# Mutations in a minibinder against a DUF4145 domain-containing protein

A lysine on one strand of the target is the most distinctive residue of this site, meeting the starting binder through charge, hydrogen bonding and packing at once. The target is a DUF4145 domain-containing protein from Pseudomonadota, and the binder is a helical minibinder of 68 residues. All structures and binding changes described here are computed predictions, not laboratory measurements.

Target sequence: MPLNHSSQYAELTNEHFQAIGKLTVEWSNIEFLLGVLLSRLLVTPEFLARTYTDRMSGAMRQDAIGEACKIHSHRYGYKLIGQEQIEKILDANNKITQLRAIRNKFAHFCWSRSSDEEIFGTNFSGGIPVGNKYKKSFVSFKVAELEELHKKAYEIVDVLSDLTQNLPDIEEEGLGSKIVLLRE

Starting binder sequence: SEALREAVEALAEIREPVPLSVYERLVEASGDPPIDFLKVRAISRAVVRGRLSPEEGKDLFIRVMASN

Folding the sequences together gives this model.
């Protein structure tokens, strides 16, 4: 009987699945909040900003956020958004980049249980033509390490939520009222 | 190869204890990406079922990843 590559043959424990699942949920929230954060930095109503943020990968949103922060500091001297907030944004952005490298392994590596508390992730990429060589990469995680990754992701979500609540927002009602007045 | 794949799959399903040397020979056998993954999975199942210690299993995993 051939081995099946499905999750039931990976032998991961419920604790491993739970931690990975929690990390995945937090990661989705991080990527959503990056779009909201970018709209705040660009002083654009959220629905208008979605015309471009919805088409951007999370990494592209982070790049744009970094560039927006440079403009806020260099061109506007922190007068639109204060230095403390810009520094918090840049710190969060850096932590997200570090977490992305690890999250990508969960999306692309094949996982097997290596002990009661540890899983082993492998990647066998093709592409070295001579001598039947191919690239082999691996990583391992204990349950506690997975739980720490989730905690880091949760803290990033908390920081991003606070930032987006405390940054200036463009109210659509205010825009509509001004437009109607100008037409009269 | 087909023979190596069949041997790896059979080893993963064996219920009786298997000598460590059998796993060591498996790891040293020439493979390809699909077969190397099956080696990792067979070692994993042996550890989960108590046929190999976690330490023995980890050594074998690393040897699969280091072999050409």
């Amino acid at each position: 009987m051939p081995l099946n590559h499905s999750s039931q043959y990976a032998e991961l424990t419920n604790e491993h699945f739970q931690a990975i699942g929690k990390l995945t949920v937090e990661w989705s929230n991080i990527e959503f909040l990056l779009g909201v954060l970018l709209s705040r930095l660009l002083v654009t109503p959220e629905f208008l900003a979605r015309t471009y943020t919805d088409r951007m990968s999370g990494a592209m949103r982070q790049d744009a956020i970094g560039e927006a922060c440079k403009i806020h500091s260099h061109r506007y001297g922190y007068k639109l958004i204060g230095q403390e907030q810009i520094e918090k944004i840049l710190d969060a952005n850096n932590k997200i980049t570090q977490l992305r490298a690890i999250r990508n392994k969960f999306a692309h590596f094949c996982w097997s249980r290596s002990s009661d508390e540890e899983i082993f992730g492998t990647n066998f990429s093709g592409g070295i033509p001579v001598g039947n060589k191919y690239k082999k990469s691996f990583v391992s995680f204990k349950v506690a390490e997975l739980e720490e990754l989730h905690k880091k992701a949760y803290e990033i979500v908390d920081v991003l939520s606070d930032l987006t609540q405390n940054l200036p927002d463009i109210e659509e009602e205010g825009l509509g009222s001004k437009i109607v007045l100008l037409r009269e | 190869s087909e023979a190596l794949r069949e041997a790896v799959e059979a080893l993963a399903e064996i219920r009786e204890p298997v000598p460590l040397s059998v796993y060591e020979r498996l790891v040293e056998a020439s493979g390809d990406p699909p077969i190397d993954f099956l080696k990792v999975r067979a070692i994993s199942r042996a550890v989960v079922r108590g046929r190999l210690s976690p330490e023995e299993g980890k050594d074998l995993f690393i040897r699969v990843m280091a072999s050409n």

In the starting model, binder helix 1 rests against the target's N-terminal loop at Pro2 and Leu3. Helix 3 spans that loop and the neighbouring strands, while helix 4 lies over target Phe120, Phe124 and Phe138 and reaches the lysine, Lys136. Every mutation is in the binder, and each mutant is built from and compared with the current lead, initially the starting design.

## 1. Positions 38, 48 and 61

With glutamate in place of Leu38, proline in place of Val48 and methionine in place of Phe61, the mutant is a far poorer predicted binder and is dropped. It cannot be placed reliably on the target. In the lead, Leu38 touches target Leu3, Val48 lies against target Glu11 and Arg113, and Phe61 covers target Ser114 and Phe120. Proline may distort helix 3, and glutamate is a poor partner for leucine, but these effects cannot be separated.

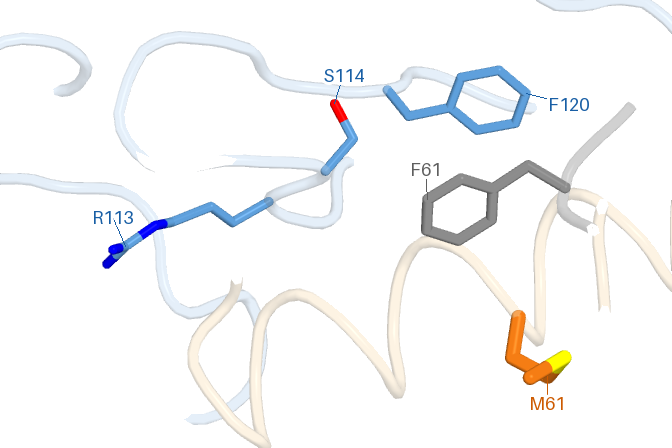
Methionine (orange) in place of Phe61 (gray), overlaid on the lead's pose, with target Arg113, Ser114 and Phe120 in blue. Only one of the repeated predictions is pictured each time, with dashes for its possible hydrogen bonds; the text goes by what most predictions agree on, which may be fewer bonds.

## 2. Positions 32 and 36

Glutamine in place of Asp32 and leucine in place of Asp36 are predicted to impair binding, so the lead stands. Residue 32 only grazes target Tyr134 in either form. Asp36 rests on target Phe124, hydrogen-bonds to Tyr134 and forms a salt bridge with Lys136, whereas leucine makes no lasting contact and the binder sits differently. The carboxylate probably helps to position this end of helix 3.

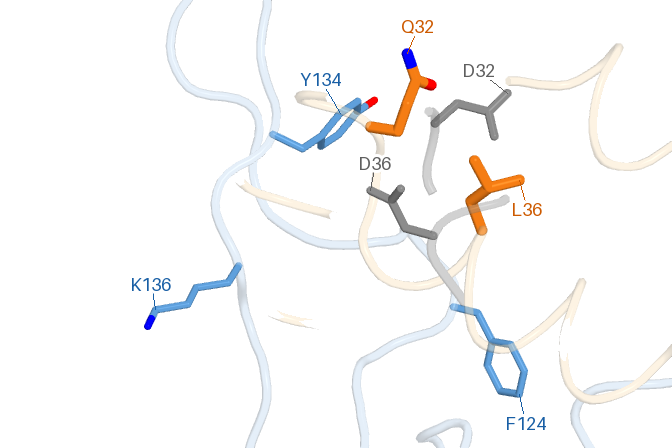
Leucine in place of Asp36 and glutamine in place of Asp32, with target Phe124, Tyr134 and Lys136.

## 3. Positions 40 and 62

Isoleucine in place of Val40 and valine in place of Ile62 give a better predicted binder, which becomes the current lead. Residue 40 shifts its packing from target Thr122 to Phe120, and residue 62, previously without a stable partner, meets target Phe138. Binder Arg45 also gains a salt bridge to target Glu11. A closer fit against the aromatic rings may explain the gain, though neither mutation can be credited alone.

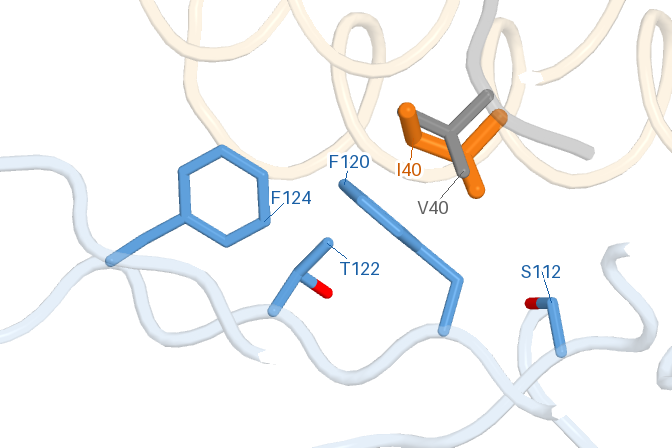
Isoleucine in place of Val40, with target Ser112, Phe120, Thr122 and Phe124.

## 4. Positions 37 and 68

With glutamate in place of Phe37 and tyrosine in place of Asn68, predicted binding is reduced and neither is kept. Glu37 retains the contacts with target His5, Cys110 and Phe124 and adds a hydrogen bond to Thr122. Tyr68 settles against target Lys133, Tyr134 and Lys136, while packing is lost at binder Glu9, Ile40 and Lys58. The cost of partly burying a charge where a phenyl ring sat may outweigh the new contacts.

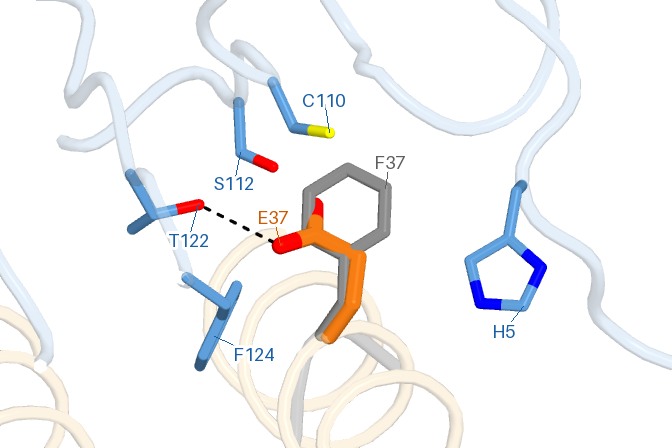
Glutamate in place of Phe37, with target His5, Cys110, Thr122 and Phe124.

## 5. Positions 13 and 41

The mutant with tyrosine in place of Glu13 and glutamate in place of Arg41 is expected to be a much weaker binder and is discarded. No dependable pose emerges. In the lead, Glu13 touches target Met1, while Arg41 hydrogen-bonds to target Ser112 and the backbone of His5, Ser6 and Trp111, and lies against Tyr9 and Ala10. A carboxylate cannot replace arginine as a hydrogen-bond donor, making position 41 the likelier cause.

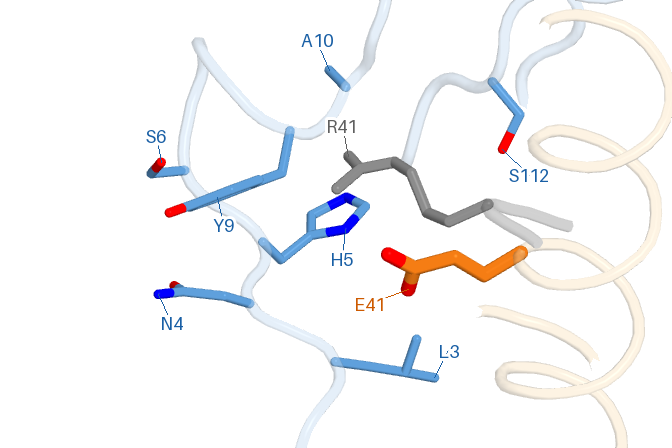
Glutamate in place of Arg41, with target His5, Ser6, Tyr9, Ala10 and Ser112.

## 6. Positions 9, 32 and 41

Arginine in place of Glu9, tyrosine in place of Asp32 and leucine in place of Arg41 greatly reduce predicted binding, leaving the lead unchanged. The binder's placement is again uncertain. In the lead, Glu9 touches target Pro2 and Asp32 only skims target Tyr134. Leucine has no polar group to reproduce the hydrogen bonds of Arg41, which is plausibly the largest loss.

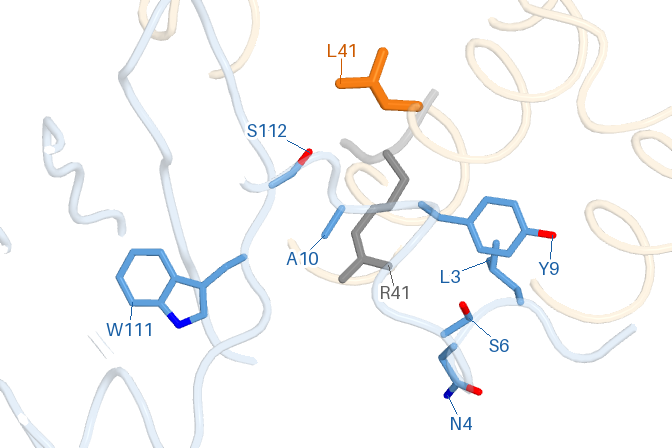
Leucine in place of Arg41, with target Ser6, Tyr9, Ala10, Trp111 and Ser112.

## 7. Positions 9, 34 and 48

Leucine in place of Glu9, asparagine in place of Pro34 and alanine in place of Val48 are predicted to improve binding, and all are carried forward. Residue 9 moves from target Pro2 to Leu3, a natural hydrophobic partner. Asn34 hydrogen-bonds to target His5, which proline reached through its backbone, and Ala48 still touches target Glu11 and Arg113. Binder Glu13 and Arg41 also gain contacts with target Leu3, suggesting that the mutations together secure the N-terminal loop.

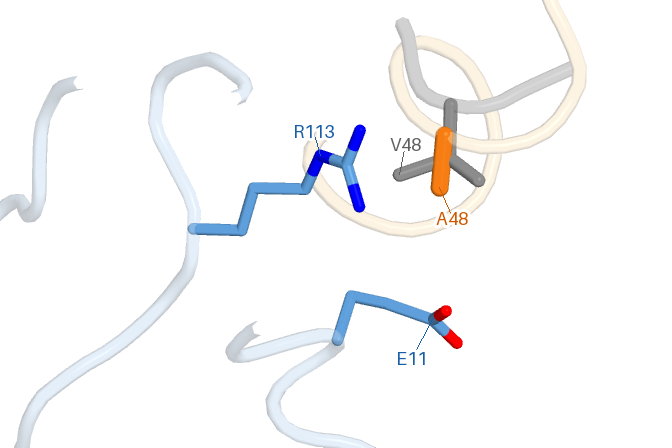
Alanine in place of Val48, with target Glu11 and Arg113.

## 8. Positions 42 and 58

Tryptophan in place of Ala42 and serine in place of Lys58 make a far poorer predicted binder, which is set aside. It has no reliable pose. In the lead, Lys58 forms a salt bridge with target Glu118 and a hydrogen bond to Ser140, and the short, neutral serine is unlikely to replace either. Ala42 only brushes target Leu3, but a bulky indole there could crowd the interface.

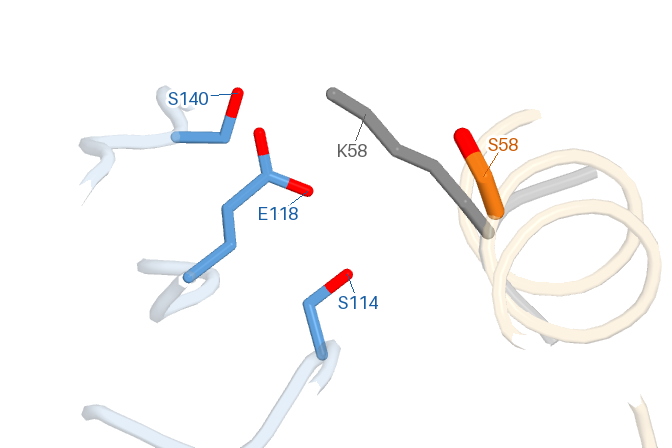
Serine in place of Lys58, overlaid on the lead's pose, with target Ser114, Glu118 and Ser140.

## 9. Positions 37 and 47

With tryptophan in place of Phe37 and isoleucine in place of Val47, the mutant is expected to be a weaker binder and is not retained. Trp37 keeps target His5 and Cys110 and adds Phe124, while Ile47 firms up a marginal contact with target Ser114. Binder Glu13 loses its hydrogen bond to the backbone of target Leu3. These contacts do not clearly explain the decline.

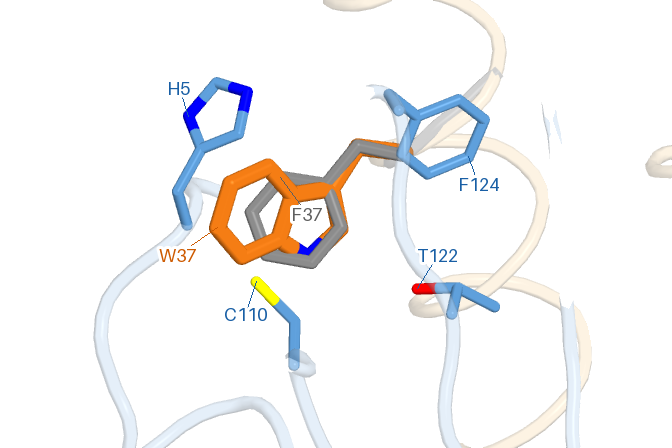
Tryptophan in place of Phe37, with target His5, Cys110, Thr122 and Phe124.

## 10. Positions 36 and 61

With glutamate in place of Asp36 and lysine in place of Phe61, predicted binding is improved and the mutant becomes the current lead. Glu36 preserves the packing against target Phe124 and the salt bridge to Lys136, though not the bond to Tyr134. Lys61 gives up target Ser114 but stays against Phe120 and hydrogen-bonds to the backbone of Arg113. Lysine may suit this spot by combining a hydrocarbon stem with a polar tip, although its effect is not isolated. Binder Arg41 loses its bonds to target Trp111 and Ser112, and binder Ser44 takes up the latter.

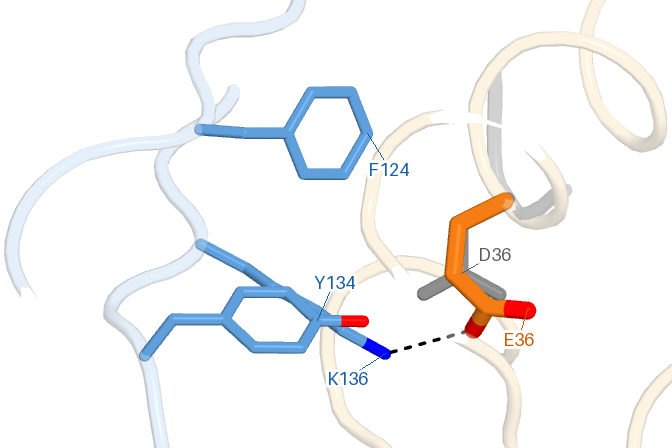
Glutamate in place of Asp36, with target Phe124, Tyr134 and Lys136.

## 11. Positions 32 and 41

Lysine in place of Asp32 and isoleucine in place of Arg41 are predicted to impair binding severely, and the lead is kept. Residue 32 remains at the fringe, near target Tyr134. Ile41 still touches target Leu3 and Tyr9, but loses Ala10 and the hydrogen bonds to the backbone of His5 and Ser6. Binder Glu13 and Asn34 lose their bonds to the same loop, suggesting that packing at position 41 is not enough to hold it.

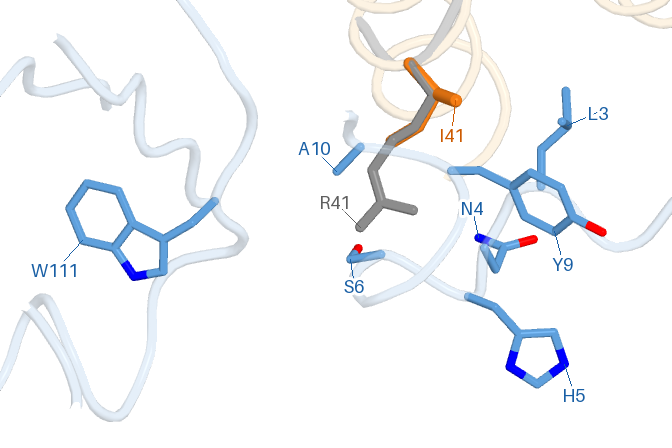
Isoleucine in place of Arg41, with target Leu3, His5, Ser6, Tyr9 and Ala10.

## 12. Positions 65 and 67

The mutant carrying tryptophan in place of Met65 and aspartate in place of Ser67 is a much poorer predicted binder and goes no further. Met65 nestles among target Phe120, Thr122, Phe124, Lys136 and Phe138. Tryptophan loses Phe120, although it hydrogen-bonds to the backbone of target Asn123 and Ser137. Despite its complementary charge, Asp67 loses the serine's hydrogen bonds to target Lys136. Either that loss or a poor fit of the rigid indole could be responsible.

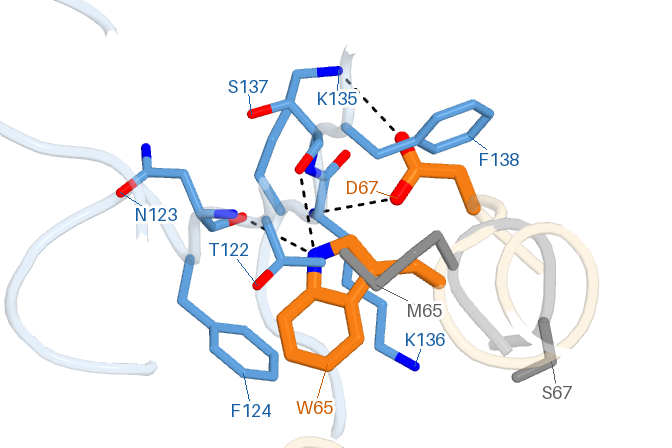
Tryptophan in place of Met65 and aspartate in place of Ser67, with target Asn123, Phe124, Lys136, Ser137 and Phe138.

## 13. Positions 12 and 58

With serine in place of Ala12 and glutamate in place of Lys58, predicted binding is sharply reduced and both are dropped. The model finds no convincing arrangement. Glutamate would turn the salt bridge with target Glu118 into a likely repulsion. Serine also adds polarity where Ala12 meets target Leu3, and may contribute.

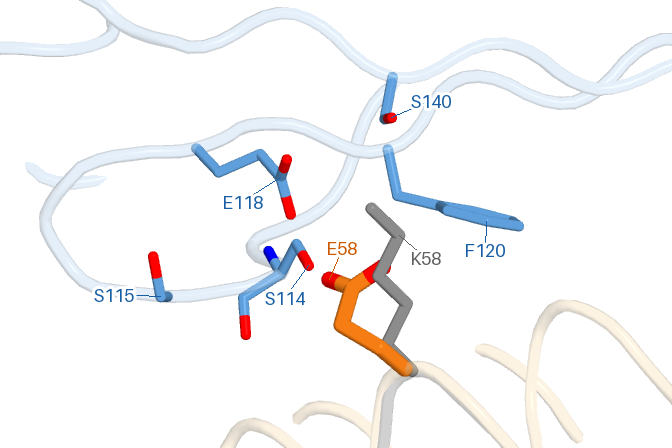
Glutamate in place of Lys58, overlaid on the lead's pose, with target Glu118, Phe120 and Ser140.

## 14. Positions 9, 44 and 65

Arginine in place of Leu9, aspartate in place of Ser44 and glutamine in place of Met65 are expected to give a far weaker binder, so the lead remains. The complex cannot be modelled with confidence, and each mutation is a plausible cause. Arg9 puts a charge beside target Leu3, and Gln65 brings an amide among the target's phenylalanines. Asp44 replaces a small residue bonded to target Ser112 and the Arg113 backbone with an acid next to target Glu11.

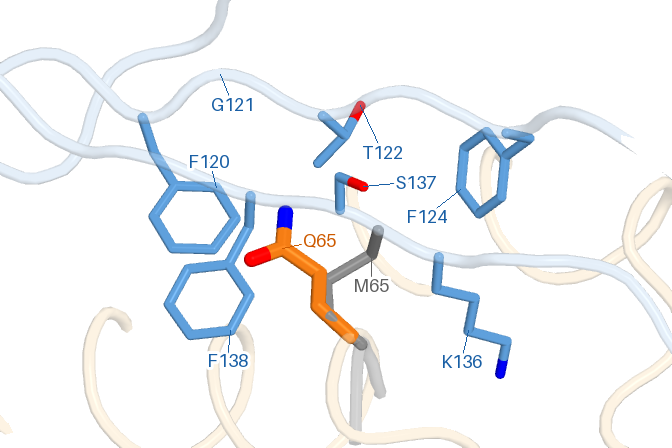
Glutamine in place of Met65, overlaid on the lead's pose, with target Phe120, Thr122, Phe124 and Phe138.

## 15. Positions 41 and 62

Alanine in place of Arg41 and arginine in place of Val62 yield a far poorer predicted binder, which is discarded. Ala41 reaches only target Leu3, giving up Tyr9, Ala10 and the backbone bonds to His5 and Ser6. Arg62 lies against target Phe138 as valine does, so the truncation at position 41 is the more probable cause.

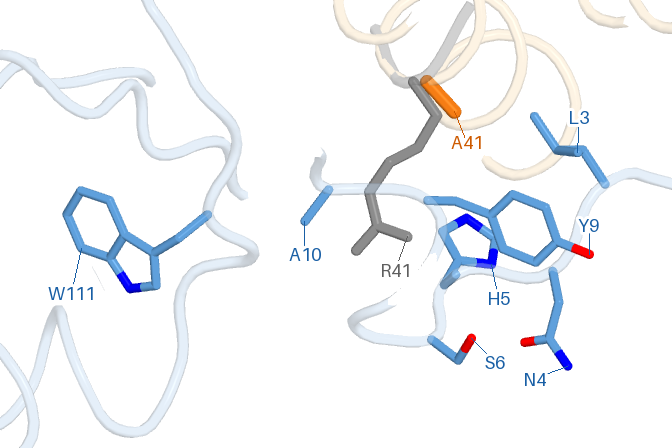
Alanine in place of Arg41, with target Leu3, His5, Ser6, Tyr9 and Ala10.

## 16. Positions 36 and 67

Arginine in place of Glu36 and glutamine in place of Ser67 are predicted to impair binding greatly, and neither is adopted. Arg36 stays against target Phe124 but cannot form the salt bridge with Lys136. Gln67 loses the serine's hydrogen bonds to that same lysine and finds no stable partner. Releasing target Lys136 at both positions probably accounts for the decline.

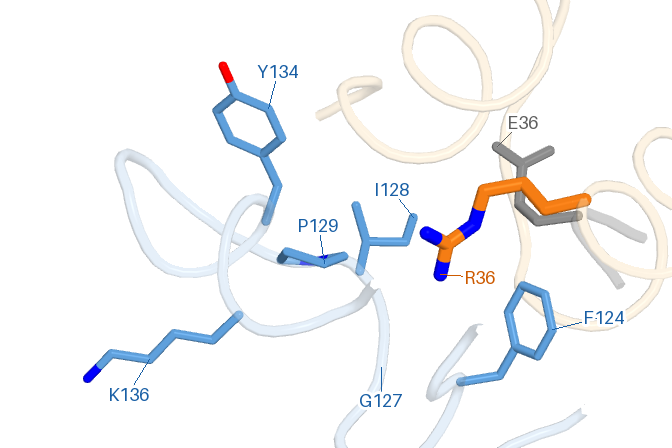
Arginine in place of Glu36, with target Phe124, Tyr134 and Lys136.

## The resulting design

The best design overall is mutant 10, which also carries the mutations of mutants 3 and 7. It differs from the start at Leu9, Asn34, Glu36, Ile40, Ala48, Lys61 and Val62, and is a far better predicted binder, with a confidently modelled interface.

Final binder sequence: SEALREAVLALAEIREPVPLSVYERLVEASGDPNIEFLKIRAISRAVARGRLSPEEGKDLKVRVMASN

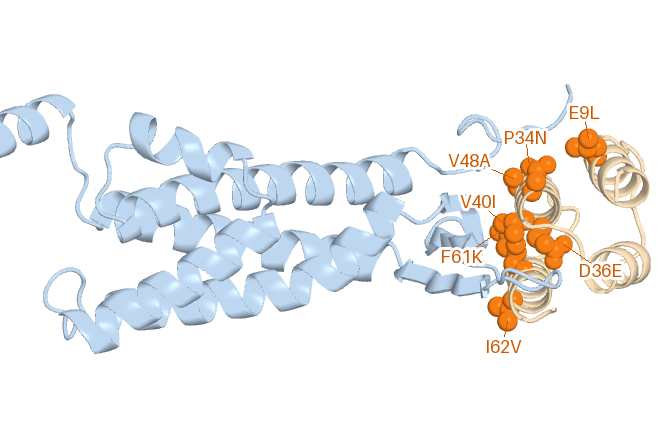
The whole final complex, with the target in pale blue, the binder in pale orange and side chains that differ from the start as orange spheres.

## What the target wants from a binder

The predictions favor arginine at binder position 41 to hydrogen-bond to the backbone of the target's N-terminal loop, lysine at 58 opposite target Glu118, and an acid at 36 opposite target Lys136. They also favor serine at 67 to bond to that lysine, serine at 44 beside target Ser112, phenylalanine at 37, and a flexible methionine at 65 among the target's aromatic rings.

Predicted gains come with moderately sized aliphatic residues at 9, 40 and 62, asparagine at 34, alanine at 48 and lysine at 61. Because every mutant combines mutations, these preferences are inferences.

The predictions argue against replacing Arg41 with a nonpolar or acidic residue, removing or reversing the charges at 36 and 58, and putting proline at 48 in helix 3. At 37 and 65, they disfavor both polar side chains and the larger tryptophan, even where these add contacts.